User: A tyrosine sits near two arginines in the loops of this target, a bacterial pentapeptide repeat-containing protein. How does a nanobody engage it?

The target: MAENYSHQDMRGKDLSGKDLRGVDASYCHFEGANLEGANLSSGMLYGAYLTGANLTRARLRYVNMTYGELAGANLTDADLTGSILTGANMEGTILTGAILTDMIGYQPPEAEA

The starting nanobody: QVQLQESGGGLVQAGGSLRLSCAASGNIRNVLLMGWYRQAPGKERELVAGIVNYRYTIYADSVKGRFTISRDNAKNTVYLQMNSLKPEDTAVYYCAVDLANDDDIDSDDEYWGQGTQVTVSS

A model of the two together, with the target as the first chain:
């Protein structure tokens, strides 16, 4: 059964490596949470708060992060294939080594000018 | 274990419409995505539209407002209605299903159709 974190407070929690595929985490508070290596593929993170979260090596395939707050989040080596970032706050996010294939609604600044 | 059969491709003039169908058979459980990719000559395959976790639809920015994905649960069939077609939409369109692998959190079981050609003439 897919987990439901909608509107929950997960700030600072250690969720590293967790299987969260298909999770409903709309408006969930993940500020500062450790999601390193977690799999959130096909999850709903509409309006989620991910400020400063550690998403290093997370699998985020087809995740809906519309209007998500990702300022300062660490997405090093994360897989964002097919994810929706329309209206998301990406200020200061770290995208080093991330897979950005087929992302929707966001054009990352890391491309060389 | 899962077989996908596309239909509905063909030649159409710019501004026209086509409807693609993908019938899925076999053991379809734990769906992450059911949808459509396309590959134009000399280009990499790209996601066009998908139904994610049976909950919501996604569309590439290049097709939003023109293409509509839908499904018929009784027949395990996914449709792509393509309106206002442009020559840039010319590609082989592939139906795809990604299933969660219950034994390996780090991998998906991916299934692909053989593709159907869509050609849009100016």
């Amino acid at each position: 059964m897919a987990e439901n974190y909608s509107h929950q407070d997960m700030r600072g929690k250690d969720l590293s490596g967790k299987d969260l595929r298909g999770v409903d985490a709309s408006y969930c508070h993940f500020e500062g949470a450790n999601l390193e290596g977690a799999n959130l593929s096909s999850g709903m993170l509409y309006g989620a708060y991910l400020t400063g979260a550690n998403l290093t090596r997370a699998r985020l395939r087809y995740v809906n992060m519309t209007y998500g707050e990702l300022a300062g989040a660490n997405l090093t080596d994360a897989d964002l294939t097919g994810s929706i970032l329309t209206g998301a706050n990406m200020e200061g996010t770290i995208l080093t080594g991330a897979i950005l294939t087929d992302m929707i609604g966001y054009q990352p600044p890391e491309a060389e000018a | 274990q899962v077989q996908l059969q596309e239909s509905g491709g063909g030649l159409v003039q710019a501004g026209g419409s086509l409807r693609l169908s993908c019938a899925a058979s076999g053991n379809i459980r734990n769906v992450l995505l059911m949808g459509w990719y396309r590959q134009a000559p000399g280009k990499e395959r790209e996601l066009v539209a998908g139904i994610v976790n049976y909950r919501y639809t996604i569309y590439a920015d290049s097709v939003k407002g023109r293409f509509t994905i839908s499904r018929d649960n009784a027949k395990n069939t996914v449709y792509l209605q393509m309106n206002s077609l442009k020559p840039e939409d010319t590609a082989v369109y592939y139906c795809a299903v990604d299933l969660a692998n219950d034994d390996d959190i780090d991998s998906d079981d991916e299934y692909w159709g053989q593709g159907t050609q869509v050609t849009v003439s100016s």

Reply: That is target Tyr62, beside Arg59 and Arg61. The binder's Leu33 and Val52 rest against it, while Tyr37 and Asp98 hydrogen-bond to it. All structures and outcomes here are predictions from modelled complexes, not measurements. Numbering is sequential along each chain, not by an antibody scheme. Every replacement is in the binder, and each step is built on and compared with the best design so far.

User: What do Leu32Phe, Tyr59Lys and Asp104Leu do together?

Reply: Predicted binding is much weaker, with no reliable pose. Leu32 in CDR1 lies against target Ser42 and bonds to it through the backbone, while the other two positions are peripheral. A ring may fit poorly there, but the three effects cannot be separated.

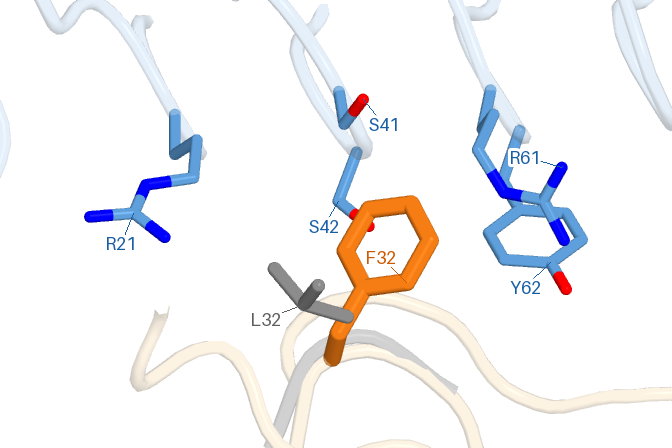
Leu32Phe overlaid on the earlier pose near target Ser42, with the old side chain gray, the new one orange and target residues blue. Dashes in these pictures mark polar contacts in a single prediction; the text goes by what most predictions agree on, which may be fewer bonds.

User: And Ile58Lys?

Reply: It is predicted to be very harmful, leaving the complex unresolved. Ile58 in CDR2 rests on target Ile84, so lysine probably forces a charge into a hydrophobic contact.

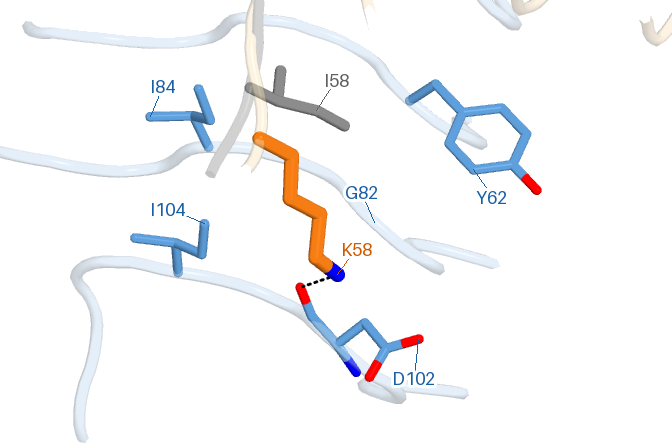
Ile58Lys near target Ile84 and Ile104.

User: What about Leu33Phe, Ala100Lys and Ile105Val?

Reply: Predicted binding is stronger, and all three carry forward. Phe33 keeps the contact with target Tyr62, now with an aromatic ring. In CDR3, Lys100 lies along target Arg21 despite their like charges. Val105 keeps its contact with target Asp19 and its backbone bond to Asn39, losing only the packing on Asn39.

Binder Asp98 trades its bond to target Tyr62 for a salt bridge with Arg61, and binder Asp104 and Ser107 gain backbone bonds to target Arg21. No single replacement can claim the gain.

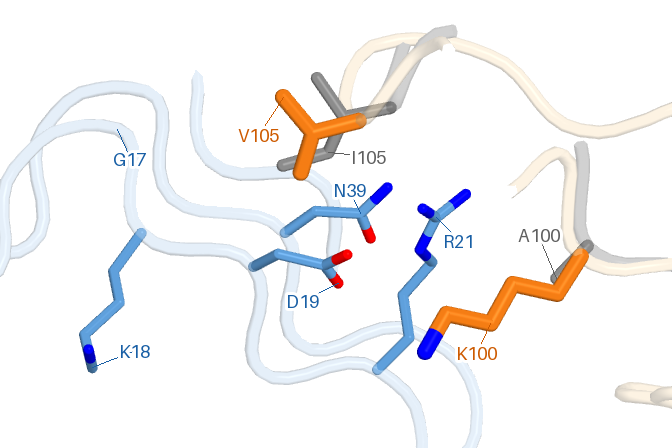
Ile105Val and Ala100Lys near target Asp19, Arg21 and Asn39.

User: How do Phe33Tyr, Val52Phe and Asp104Val fare?

Reply: The modelled interaction gets far weaker, and no dependable pose emerges. Positions 33 and 52 both touch target Tyr62, so enlarging both may crowd it. Position 104, which bonds to target Arg21 through the backbone, could also contribute.

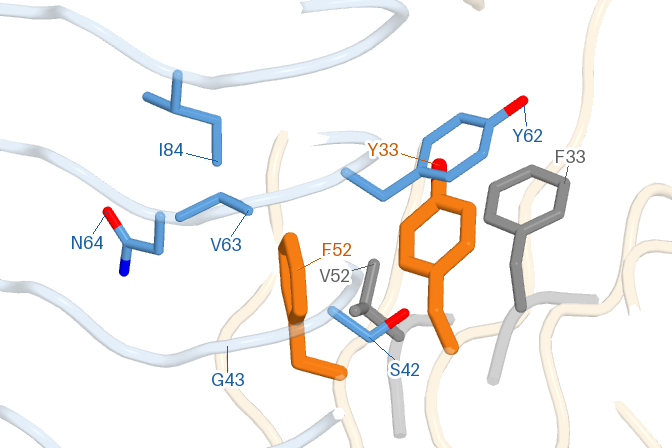
Val52Phe and Phe33Tyr near target Ser42 and Tyr62.

User: Does Tyr59Asn change anything?

Reply: It is predicted to be helpful and joins the best design so far. Both side chains only graze target Ile104, and salt bridges from binder Asp98 to target Arg61 and from Asp108 to target Arg59 disappear. The contacts do not explain the gain.

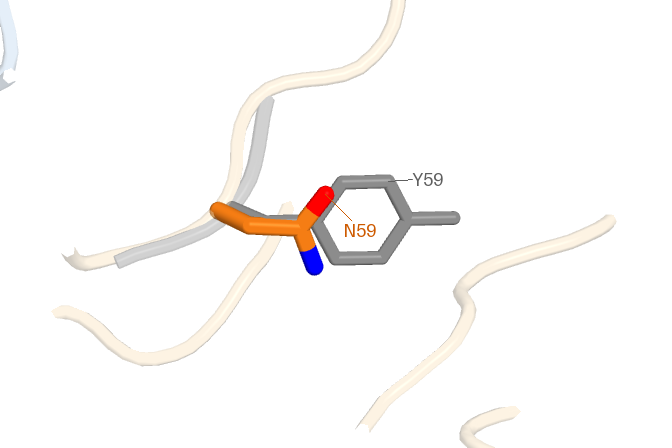
Tyr59Asn, with no target residue close enough to draw.

User: What follows from Phe33Ile, Asn59Asp and Lys100Pro?

Reply: The variant is far inferior by the score and has no trustworthy pose. It removes the ring against target Tyr62, adds an acid near target Ile104, and replaces the long chain along target Arg21. Proline may also distort CDR3.

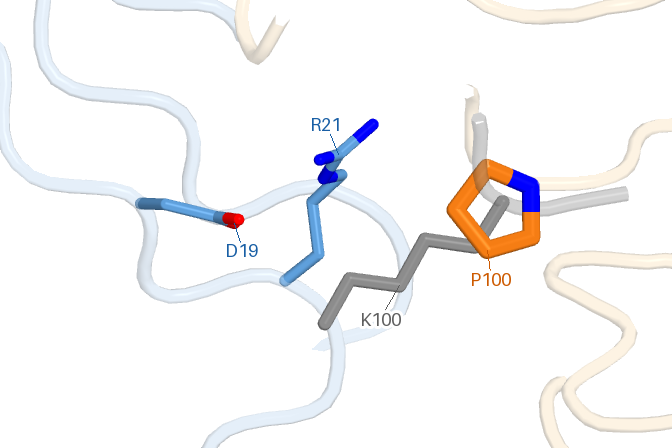
Lys100Pro near target Asp19 and Arg21.

User: And Leu32Val, Val52Ile and Asn53Asp?

Reply: Predicted binding is much weaker, and the placement becomes uncertain. Leu32 covers target Arg21 and Ser42, Val52 covers Ser42 and Tyr62, and Asn53 brushes Gly22 and Ser42. This patch may be sensitive to shape, although the new charge is another suspect.

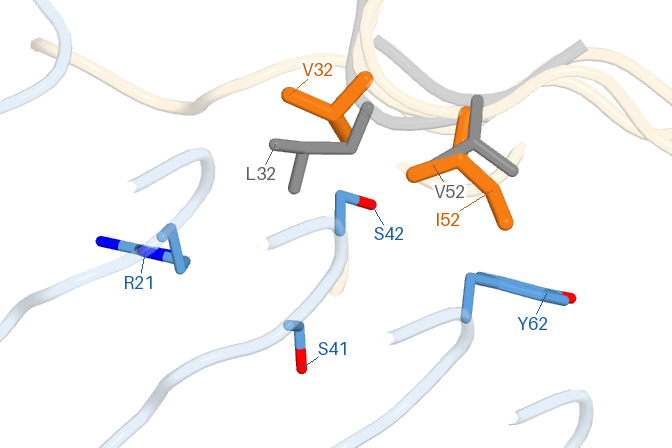
Val52Ile and Leu32Val overlaid on the earlier pose near target Ser42 and Tyr62.

User: What happens with Phe33Ala, Lys100Asp and Asp104Gln?

Reply: The set is predicted to be very harmful, with no credible docking. An acid at 100 might seem to suit target Arg21, but target Asp19 is also close. Alanine meanwhile gives up the ring against target Tyr62, and position 104's backbone bond to Arg21 may be disturbed.

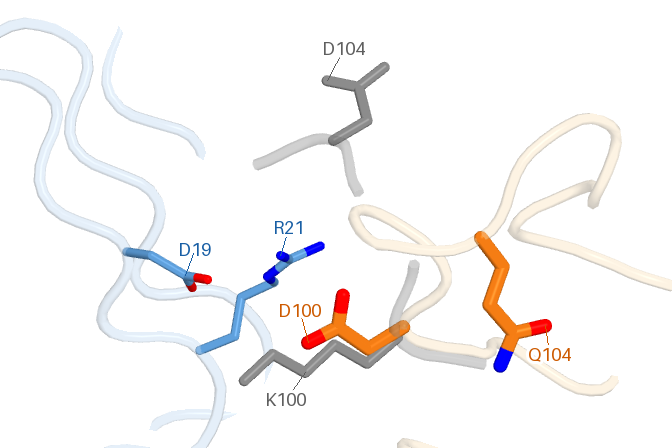
Lys100Asp and Asp104Gln overlaid on the earlier pose near target Asp19 and Arg21.

User: How about Tyr56Ile, Asn59Tyr and Asp102Glu?

Reply: The modelled interaction gets weaker. Tyr56 in CDR2 bonds to the backbone of target Gly43, Tyr62 and Asn64 and lies against Met44, Asn64 and Ile84. Isoleucine keeps only Met44. Binder Ile58 also loses touch with target Tyr62, though Asp108 regains target Arg59.

Binder position 102 has no lasting contact either way. Restoring Tyr59 undoes an earlier gain, so the lost ring at 56 need not be the cause.

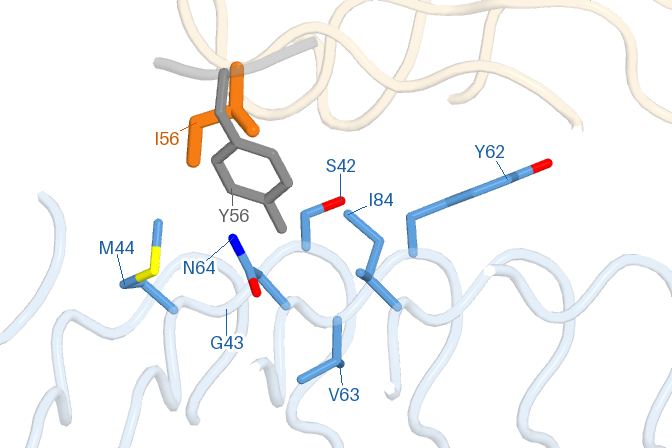
Tyr56Ile near target Met44, Asn64 and Ile84.

User: What do Asp98Lys and Asp108Glu do?

Reply: Predicted binding is far weaker, with no settled pose. Lysine at 98 brings a positive charge toward target Arg61, probably causing repulsion. Glutamate at 108 keeps the charge that pairs with target Arg21, but its extra length may misplace it.

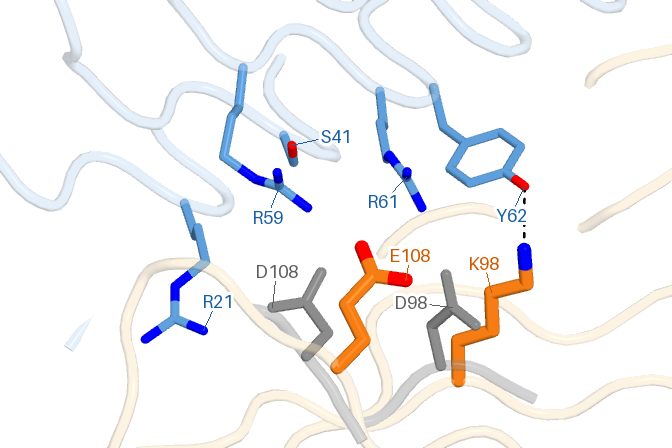
Asp108Glu and Asp98Lys near target Arg21, Arg59 and Arg61.

User: And Asp106Arg?

Reply: It is predicted to be harmless but brings no gain, so it is not kept. Asp106 in CDR3 skims target Arg59, whereas arginine reaches target Gly37 and bonds to its backbone. This position appears to tolerate either charge.

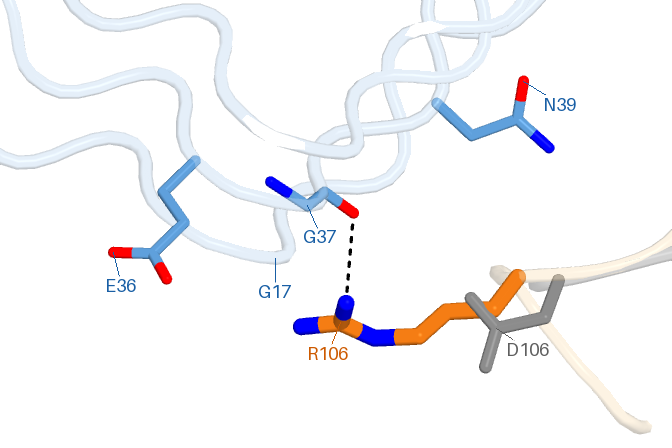
Asp106Arg near target Glu36 and Gly37.

User: What of Leu32Tyr, Asn53Tyr and Tyr56His?

Reply: This variant is far inferior by the score and cannot be placed reliably. Two large rings arrive beside target Ser42, which may crowd it, while histidine shortens the side chain spanning target Met44, Asn64 and Ile84.

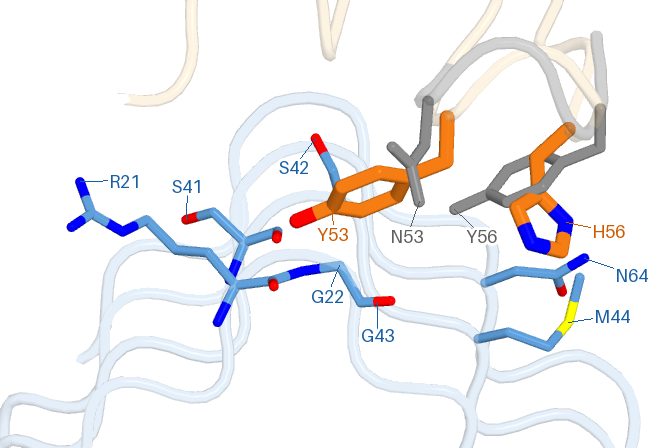
Tyr56His and Asn53Tyr overlaid on the earlier pose near target Ser42 and Met44.

User: How do Val52Leu, Asn53Lys and Val105Ala work out?

Reply: The modelled interaction gets much weaker, without a convincing pose. Leucine adds bulk between target Ser42 and Tyr62, lysine adds charge near target Gly22, and alanine trims the side chain resting on target Asp19. Any could be responsible.

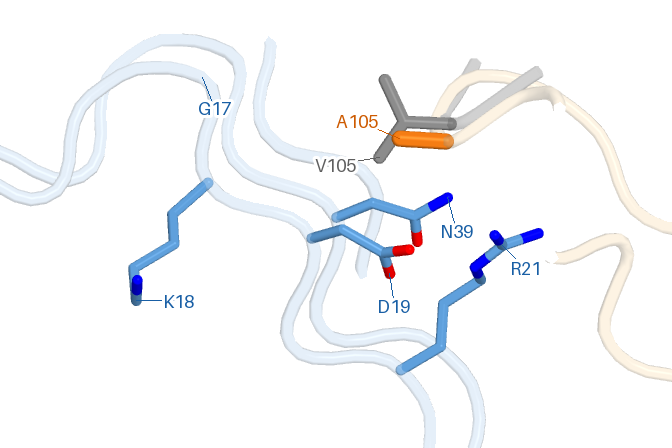
Val105Ala near target Asp19 and Asn39.

User: And Asn53Tyr with Asp108Trp?

Reply: The pair is predicted to be very harmful, leaving the pose in doubt. Tryptophan cannot replace the salt bridge from Asp108 to target Arg21, and tyrosine may be too bulky beside target Gly22 and Ser42.

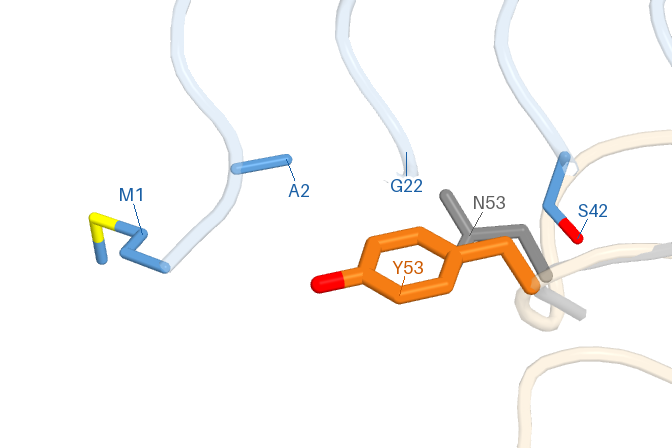
Asn53Tyr near target Gly22 and Ser42.

User: What does Thr57Pro do?

Reply: Predicted binding is stronger, and proline stays. Thr57 grazes target Ile84, while proline makes no lasting contact. Binder Asp108 regains its salt bridge with target Arg59, but Tyr56 loses its bond to target Asn64 and Ile58 leaves target Tyr62. Proline may stiffen CDR2 usefully, though the contacts give no clear explanation.

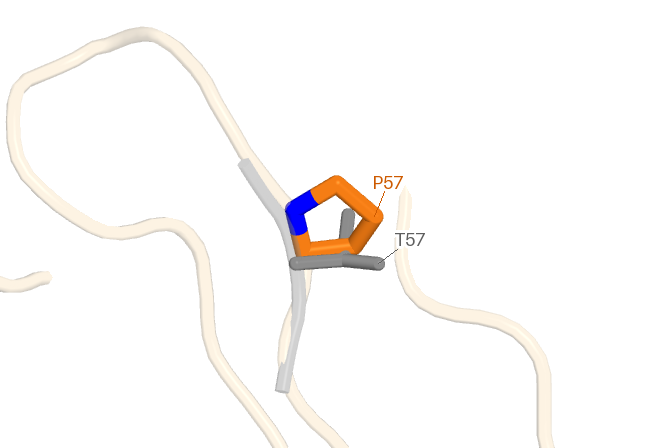
Thr57Pro, with no target residue close enough to draw.

User: What about Tyr56Phe and Asp106Glu?

Reply: Predicted binding is about the same, so neither is kept. Tyr56 by now rests only on target Met44, and phenylalanine adds Asn64 and Ile84. Glu106 gains a backbone bond to target Arg59, and Ile58 returns to target Tyr62. The extra contacts bring no net benefit, but the hydroxyl at 56 seems dispensable here.

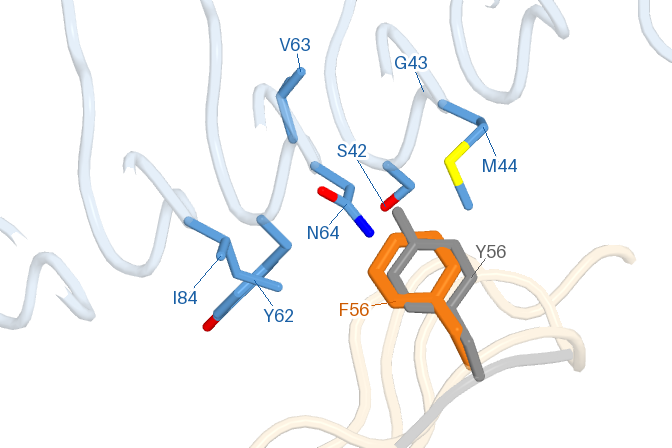
Tyr56Phe near target Met44, Asn64 and Ile84.

User: And Asp98Glu with Asp106Arg?

Reply: The modelled interaction gets stronger, and both carry forward. Asp98 only brushes target Arg61 and Tyr62, whereas the longer glutamate forms salt bridges with both Arg59 and Arg61. Arg106 merely skims target Arg59. Binder Asp108 gains a bond to target Asn39, while Asn53 and Ser107 lose theirs to target Gly22 and Arg21.

Since Asp106Arg alone was neutral, Glu98 is the likelier cause, although that comparison predates Pro57.

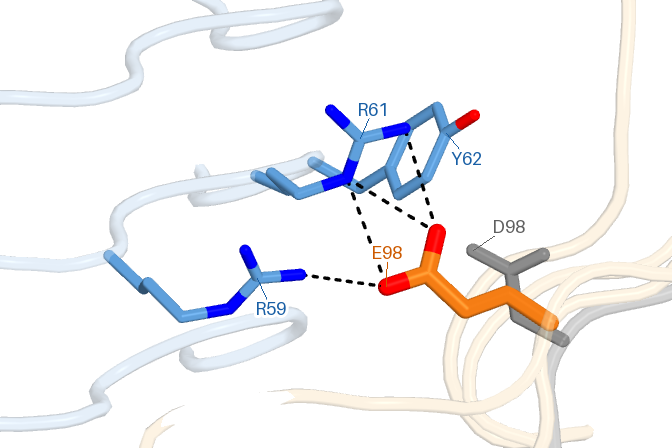
Asp98Glu near target Arg59, Arg61 and Tyr62.

User: Which design is best overall, and what does this target want?

Reply: The best carries Leu33Phe, Thr57Pro, Tyr59Asn, Asp98Glu, Ala100Lys, Ile105Val and Asp106Arg. Its predicted binding is far stronger than the starting nanobody's, with a confidently modelled interface.

Its sequence: QVQLQESGGGLVQAGGSLRLSCAASGNIRNVLFMGWYRQAPGKERELVAGIVNYRYPINADSVKGRFTISRDNAKNTVYLQMNSLKPEDTAVYYCAVELKNDDDVRSDDEYWGQGTQVTVSS

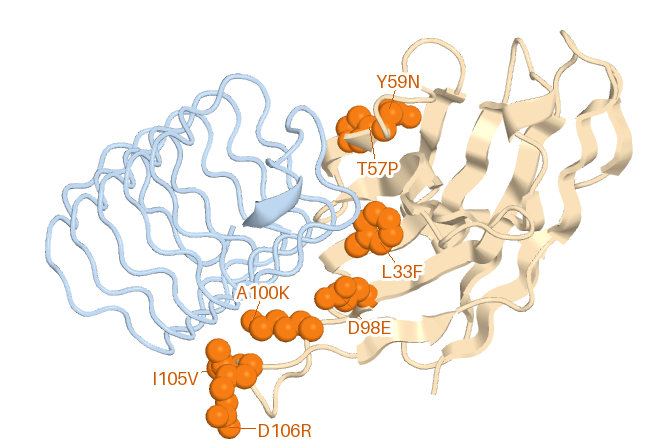
The final complex, with the target pale blue, the binder pale orange and side chains that differ from the start as orange spheres.

The predictions favor close-fitting hydrophobic side chains around target Ser42 and Tyr62: Leu32, Phe33 and Val52, with a hydrogen bond from framework Tyr37. They also favor an aromatic ring at 56 on target Met44 and isoleucine at 58 on target Ile84 and Ile104. Framework Leu47 and Asp61 hold the target's Asp102 and Gly105.

In CDR3, the favored pattern is acids facing the target's arginines: Glu98 for Arg59 and Arg61, Asp108 for Arg21 and Arg59, and Glu110 for Arg61. Lys100 pairs with target Asp19, while Asn101 and Val105 make backbone bonds to target Arg21 and Asn39. At the margins, Pro57 and Asn59 each help the prediction, and position 106 is permissive.

The clearest thing to avoid is lysine at 58. On the less certain evidence of combined replacements, the predictions also disfavor reshaping positions 32, 52 and 53, losing Phe33, placing a positive charge at 98, or giving up aspartate at 108.